Mutating a minibinder against TIS1421-transposase protein A

The target is TIS1421-transposase protein A from the Burkholderia cepacia complex.

Target sequence: MYISDQVWSAITDYFDQAHARHRGRGRPRVSRRAVLSGIVSVLLEDMPWGDLPTRQFKVSGNTCWRQFREWVQTGTWSEIVDVLKAAWSQYGRIQWATLLTQAATKRIERMEARRPRQEK

Starting binder: MSGEAQVEPLLAIRRLPRPERRLARRVLRMLMRLQEAASPEEVVRKGKAIIRRFKRSRLARRRRALRRFLDRLEELLRRYREASR

The two are predicted to dock like this:
Amino acid sequence: MYISDQVWSAITDYFDQAHARHRGRGRPRVSRRAVLSGIVSVLLEDMPWGDLPTRQFKVSGNTCWRQFREWVQTGTWSEIVDVLKAAWSQYGRIQWATLLTQAATKRIERMEARRPRQEK
Amino acid sequence: MSGEAQVEPLLAIRRLPRPERRLARRVLRMLMRLQEAASPEEVVRKGKAIIRRFKRSRLARRRRALRRFLDRLEELLRRYREASR
């Protein structure tokens, strides 16, 4: 769908270069490809995280939300988007990256708006 | 066929009421999976059958916006066929 084998290879090549020794620690219970596919589907299809079809995606919406938040907080999300943009442009799908960026921005703004703030 | 045609259904889903979006997303995923696995002629033939089946669903019969979305998908399949000739 959005994350083809070729697109996923671009992602893993990027992460292998950056995080190779961490990849061998512990087997994750949930596929990282499945989590990314779920995040991208939630964002592109404008669905609530809780509406992600767990049987189809093999991951929960809550797992996808937590991973998305972590990737945003660590700066990894912007790196992933750059890789997706390059890979998708090869298939005439560069506008998916534009929509993904717009959708992610709105989700990030909502996450930040929910945080308590102290006004001086 | 450009990236604009590939993003149009996603933008259209955003304009649907929430109950209709779930069926719209399901149909879109079925078509995208079909495009990954089949020839252009088979995609059009099977894709039209899928869309027409969902047009007959209770929800689509009751909801004009969903029917219009499904009509648009059928038009995009026709354009896909023309571009693949």

All structures and effects on binding described here were computed, not measured.

1. With R29S, the binder was predicted to bind far more loosely than the starting design, which remained the working design. In helix 2, R29 had lain against target M1, P53 and F57 and formed a salt bridge with target E45. The variant could not be placed reliably, perhaps because serine is too short to cover that surface.

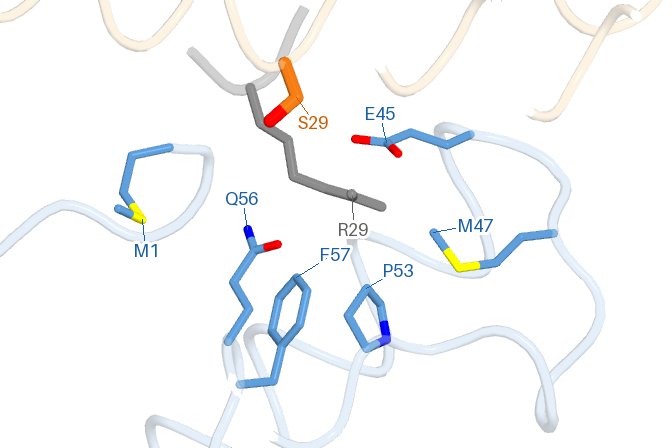
R29S near target M1, E45, P53 and F57, with the old side chain gray, the new one orange and target residues blue. In every panel, a dashed line is a polar contact in that particular model; a bond that most other predictions lack is treated as absent in the text.

2. E4Q and the working design were predicted to bind about equally, so E4 stayed. This helix 1 residue went from resting against target Q95 to hydrogen bonding with it. Trading a charge for an amide apparently mattered little beside a neutral partner.

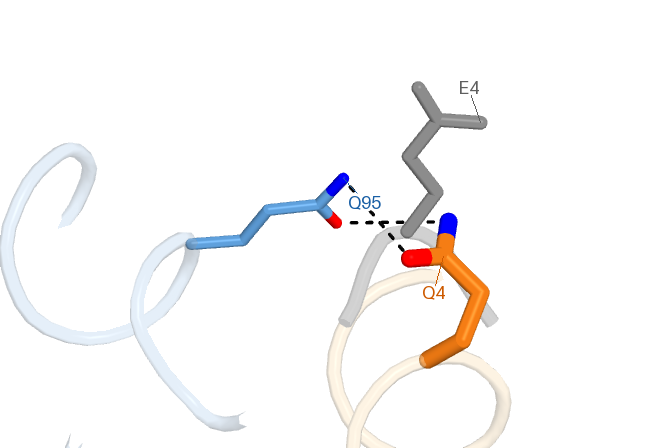
E4Q beside target Q95.

3. R14E/E36I made a far inferior binder in the prediction and was dropped. R14 had hydrogen bonded to the backbone of target L43 and L44 and touched D46 and L99, while E36 had hydrogen bonded to the target's M1 backbone. No dependable complex emerged. Glutamate cannot donate to backbone carbonyls and isoleucine has no polar group, so either mutation could be responsible.

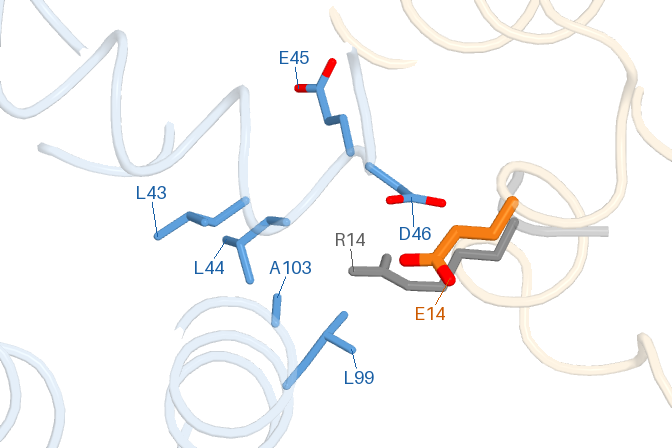
R14E laid onto the earlier pose, near target L43, L44, D46 and L99.

4. The L28A variant was modelled as associating much less readily and was discarded. Neither side chain made a lasting target contact, so the contacts do not explain this. Leucine may help support the binder's own helices.

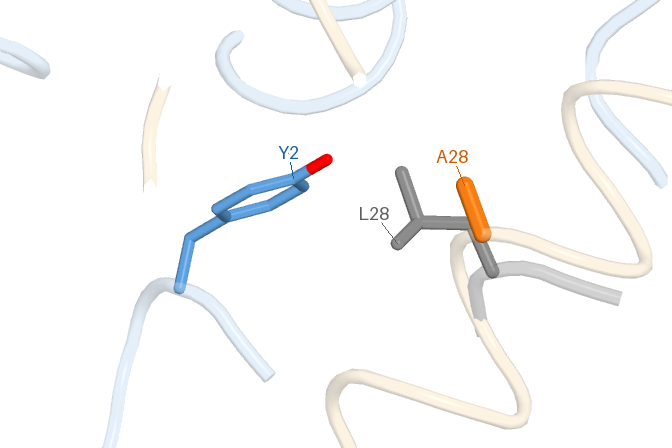
L28A near target Y2.

5. The model suggested that L28K/M32E severely hindered recognition, and neither mutation was kept. L28 had no persistent target contact, but M32 had nestled against target M1, Y2 and W96. The variant's placement was uncertain. A carboxylate would plausibly suit that greasy patch poorly, although the lysine may also have contributed.

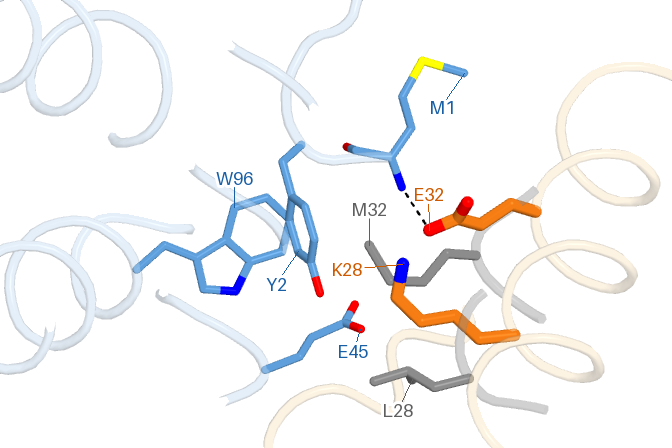
L28K/M32E near target M1, Y2, E45 and W96.

6. E4R left predicted affinity near baseline and was not adopted. Arginine leaned against target Q95 as glutamate had. With negative, neutral and positive residues performing alike, charge seemed unimportant here.

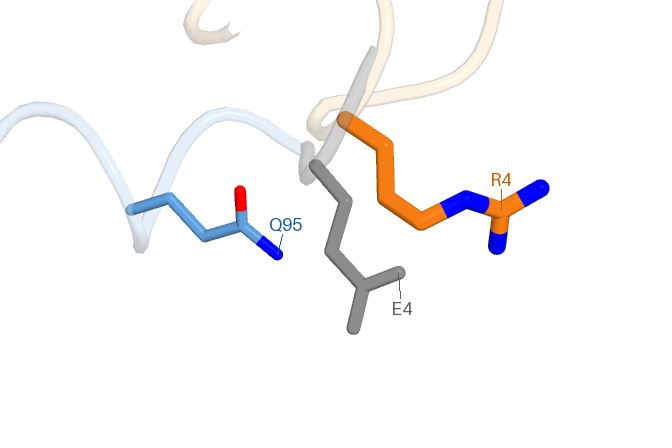
E4R beside target Q95.

7. With G3N, the binder was expected to hold the target about as before, so glycine stayed. Near the start of helix 1, G3 had only grazed target G92, R93 and Q95. Asparagine settled against Q95, but the added contact brought no evident benefit.

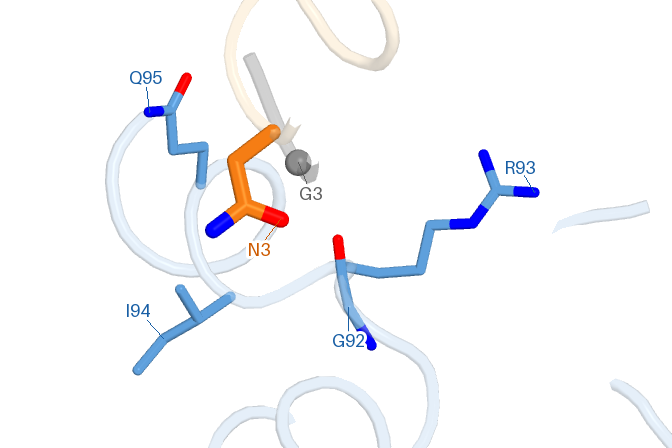
G3N near target G92, R93 and Q95.

8. Compared with the working design, L10I was predicted to bind far more weakly and was rejected. L10 had sat among target Y2, L44, E45 and L99, whereas the variant found no convincing fit. Isoleucine is similarly hydrophobic but branches closer to the backbone, which suggests that shape matters in this pocket.

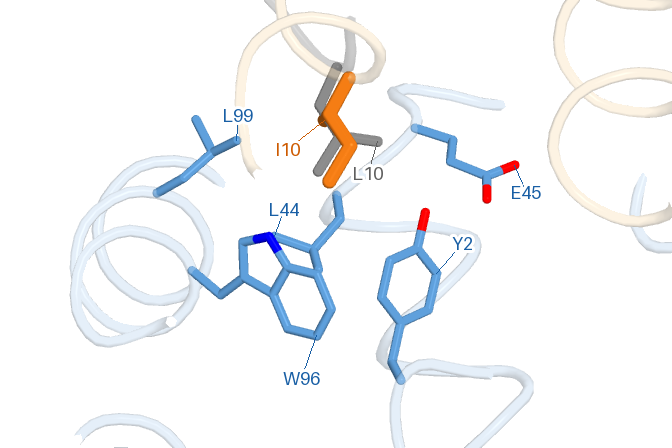
L10I among target Y2, L44, E45, W96 and L99.

9. R26E gave a superior binder in the prediction and became the working design. Neither residue made sustained contact with the target, so no direct interaction explains the gain. Easing charge repulsion along the arginine-rich helix 2 is one possibility.

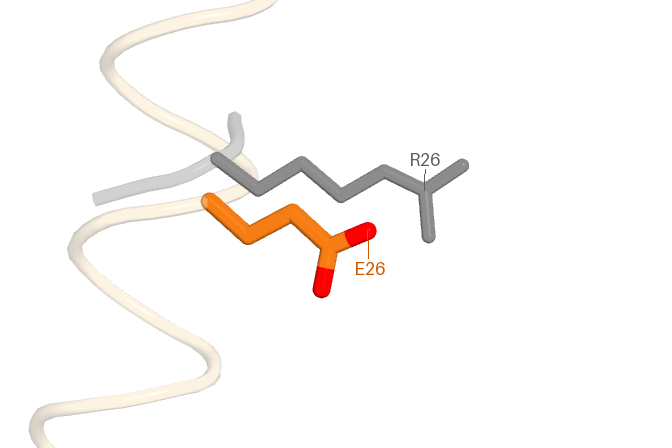
R26E, with no target residue close enough to be drawn.

10. The R29L variant was modelled as associating more readily and was carried forward alongside R26E. Arginine's contacts with target M1, P53, F57 and E45 gave way to leucine lying against M1 and Y2, and the binder shifted. Binder Q6 gained hydrogen bonds to the backbone of target I94 and Q95. Meanwhile, binder L10 lost touch with target E45, and binder R14 and R25 lost hydrogen bonds to the target's L43 and E45 backbone, respectively. Given the serine result, position 29 seemed to need bulk more than charge, though the new pose may share the credit.

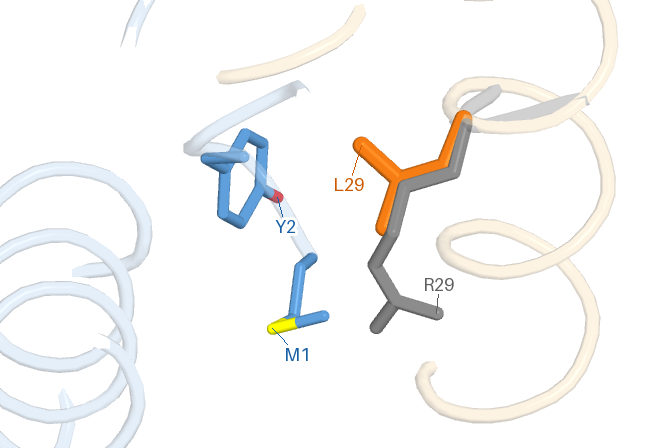
R29L beside target M1 and Y2, with the old binder laid onto the new pose.

11. The model suggested that M32F/E36R strongly impaired recognition, so the pair was dropped. In the shifted pose, M32 touched target Y2, R93 and W96, and its backbone hydrogen bonded to R93. E36 hydrogen bonded to target S4, lay against Y91 and formed a salt bridge with R93. The variant had no trustworthy placement. Arginine could repel R93 and a rigid ring could fit poorly, but these effects were not separated.

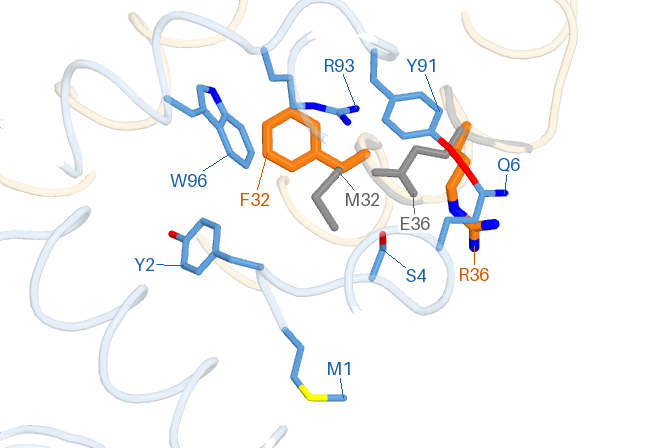
M32F/E36R laid onto the earlier pose, near target Y2, S4, Y91, R93 and W96.

12. E36D sharply lowered predicted affinity and was not kept. Aspartate preserved the salt bridge with target R93 but lost the contacts with S4 and Y91. Binder Q35 also lost its hydrogen bond to the target's Y91 backbone. Charge alone appeared insufficient without glutamate's extra reach.

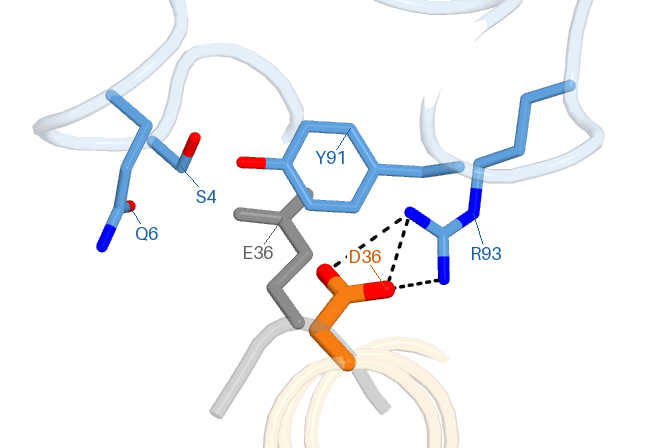
E36D near target S4, Y91 and R93.

13. With R25L, the binder was expected to grip the target far more loosely, so arginine stayed. From helix 2, R25 had touched target Y2, formed a salt bridge with E45 and hydrogen bonded to Q56. The variant could not be docked with confidence. Leucine offers neither arginine's reach nor its polar tip, and both probably mattered.

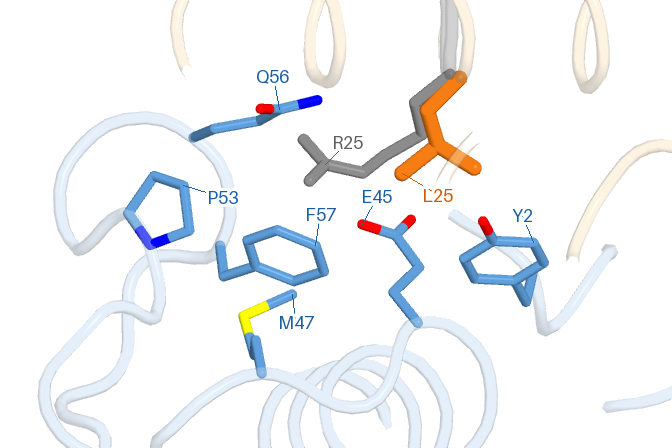
R25L laid onto the earlier pose, near target Y2, E45 and Q56.

14. Against the working design, L28F was predicted to bind more weakly and was set aside. Leucine had only brushed target Y2, while phenylalanine reached W96. Binder E36 gained contact with target R93, but binder Q6 traded its hydrogen bonds to the target's I94 and Q95 backbone for bonding to the Y91 backbone. The ring may have nudged the binder out of its preferred seat.

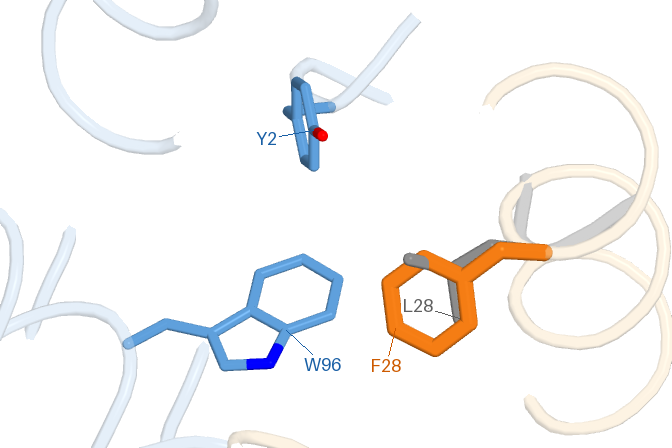
L28F near target Y2 and W96.

15. G3M/M32W produced a much poorer binder in the prediction and was discarded. M3 rested against target Q95, which glycine had only skimmed, and W32 kept methionine's contacts with target Y2, R93 and W96. However, binder V7, L11 and R25 lost contact with target W96, L99 and Y2, respectively. Added bulk may have propped the interface open, though neither mutation was tested alone.

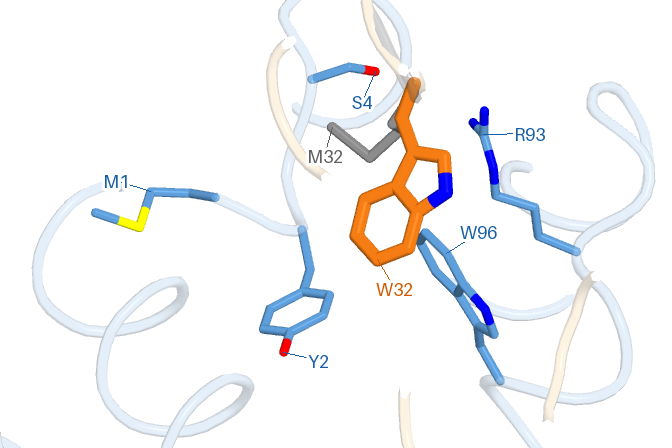
M32W near target Y2, R93 and W96.

16. The G3A/A37R variant was modelled as associating more readily and became the working design. A3 made closer contact with target Q95 than glycine had, while position 37 had no steady partner before or after. Binder R22 gained contact with target Q56 as binder R25 lost its hydrogen bond to it. Alanine might stabilize helix 1, but the gain cannot be assigned to either mutation.

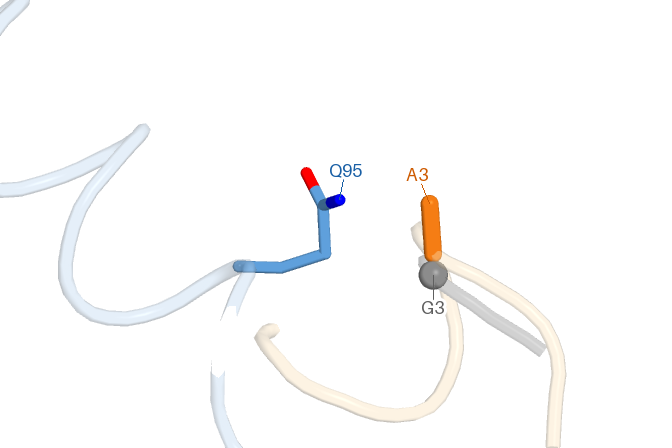
G3A beside target Q95.

17. The model suggested that R25K greatly hindered recognition, so it was rejected. R25 had lain against target Y2 and paired with E45, and the lysine variant yielded no reliable complex. Since the charge was conserved, arginine's longer reach and flat guanidinium group probably counted too.

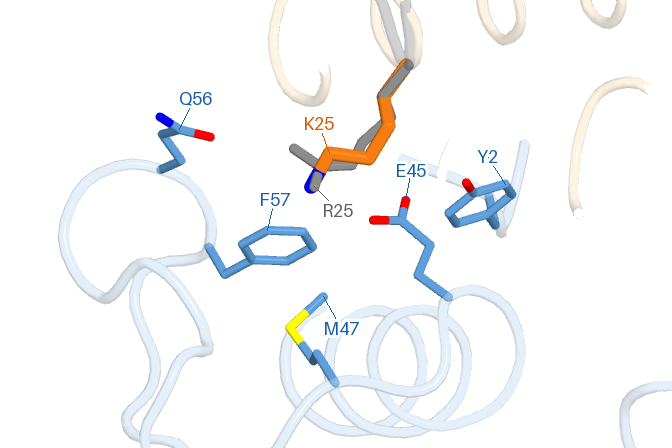
R25K laid onto the earlier pose, near target Y2 and E45.

18. E36W took predicted affinity far below baseline and was dropped. Glutamate had engaged target S4, Y91 and R93, whereas the variant's position was unresolved. Tryptophan cannot form the salt bridge and may be too large for this site.

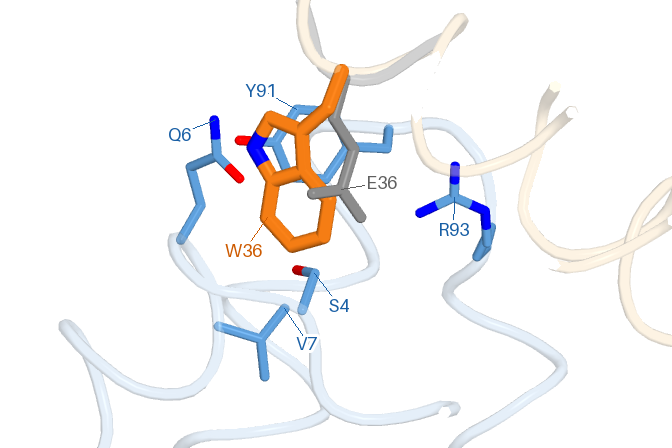
E36W laid onto the earlier pose, near target S4, Y91 and R93.

19. With Q6N, the binder was expected to bind much more loosely, so glutamine stayed. Binder Q6 had touched target R93 and Q95 and hydrogen bonded to the I94 and Q95 backbone. Asparagine bonded to the target's G92 backbone instead, although the binder's main chain still bonded to W96. Binder R14 gained contact with target L99, but binder V7, R22 and Q35 lost contacts with target L99, Q56 and Y91, respectively. The shorter amide seemingly changed how the whole binder sat.

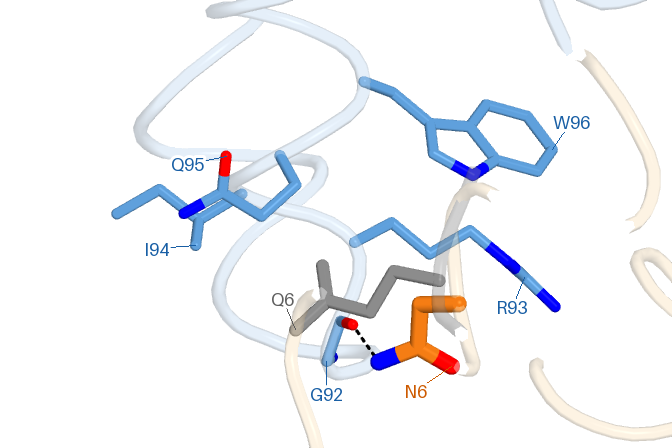
Q6N near target G92, R93, I94, Q95 and W96.

The best design came from step 16 and carried G3A/R26E/R29L/A37R. It was predicted to bind far better than the starting design, with a confidently modelled interface.

Final binder: MSAEAQVEPLLAIRRLPRPERRLAREVLLMLMRLQERASPEEVVRKGKAIIRRFKRSRLARRRRALRRFLDRLEELLRRYREASR

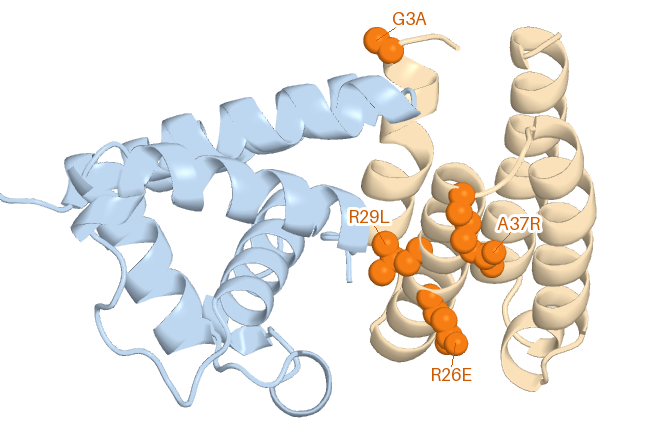
The final complex, with the target pale blue, the binder pale orange and side chains that differ from the start as orange spheres.

For this target, the predictions favor a nonpolar core made of binder V7, L10, L11, L29 and M32, covering target M1, Y2, L44, W96 and L99. They prefer leucine at 10, 29 and the nearby 28. Methionine is the safest choice at 32, although its replacements were only tested in pairs.

Around that core, they favor polar side chains of the right length: binder Q6 for the target's I94 and Q95 backbone, R25 for target E45, and E36 for target S4, Y91 and R93. Binder R14, R18 and Q35 also reach the target's L44 backbone, D51 and Y91, respectively, but their individual value was not tested. Position 4 tolerates either charge, and E26 is favored without a steady target contact, as is the A3/R37 pair.

The predictions argue against shortening residues 6, 25 or 36, shrinking 28 or 29, branching near the backbone at 10, and placing large rings at 28 or 36. Even conservative swaps fared badly where reach and shape appeared to matter.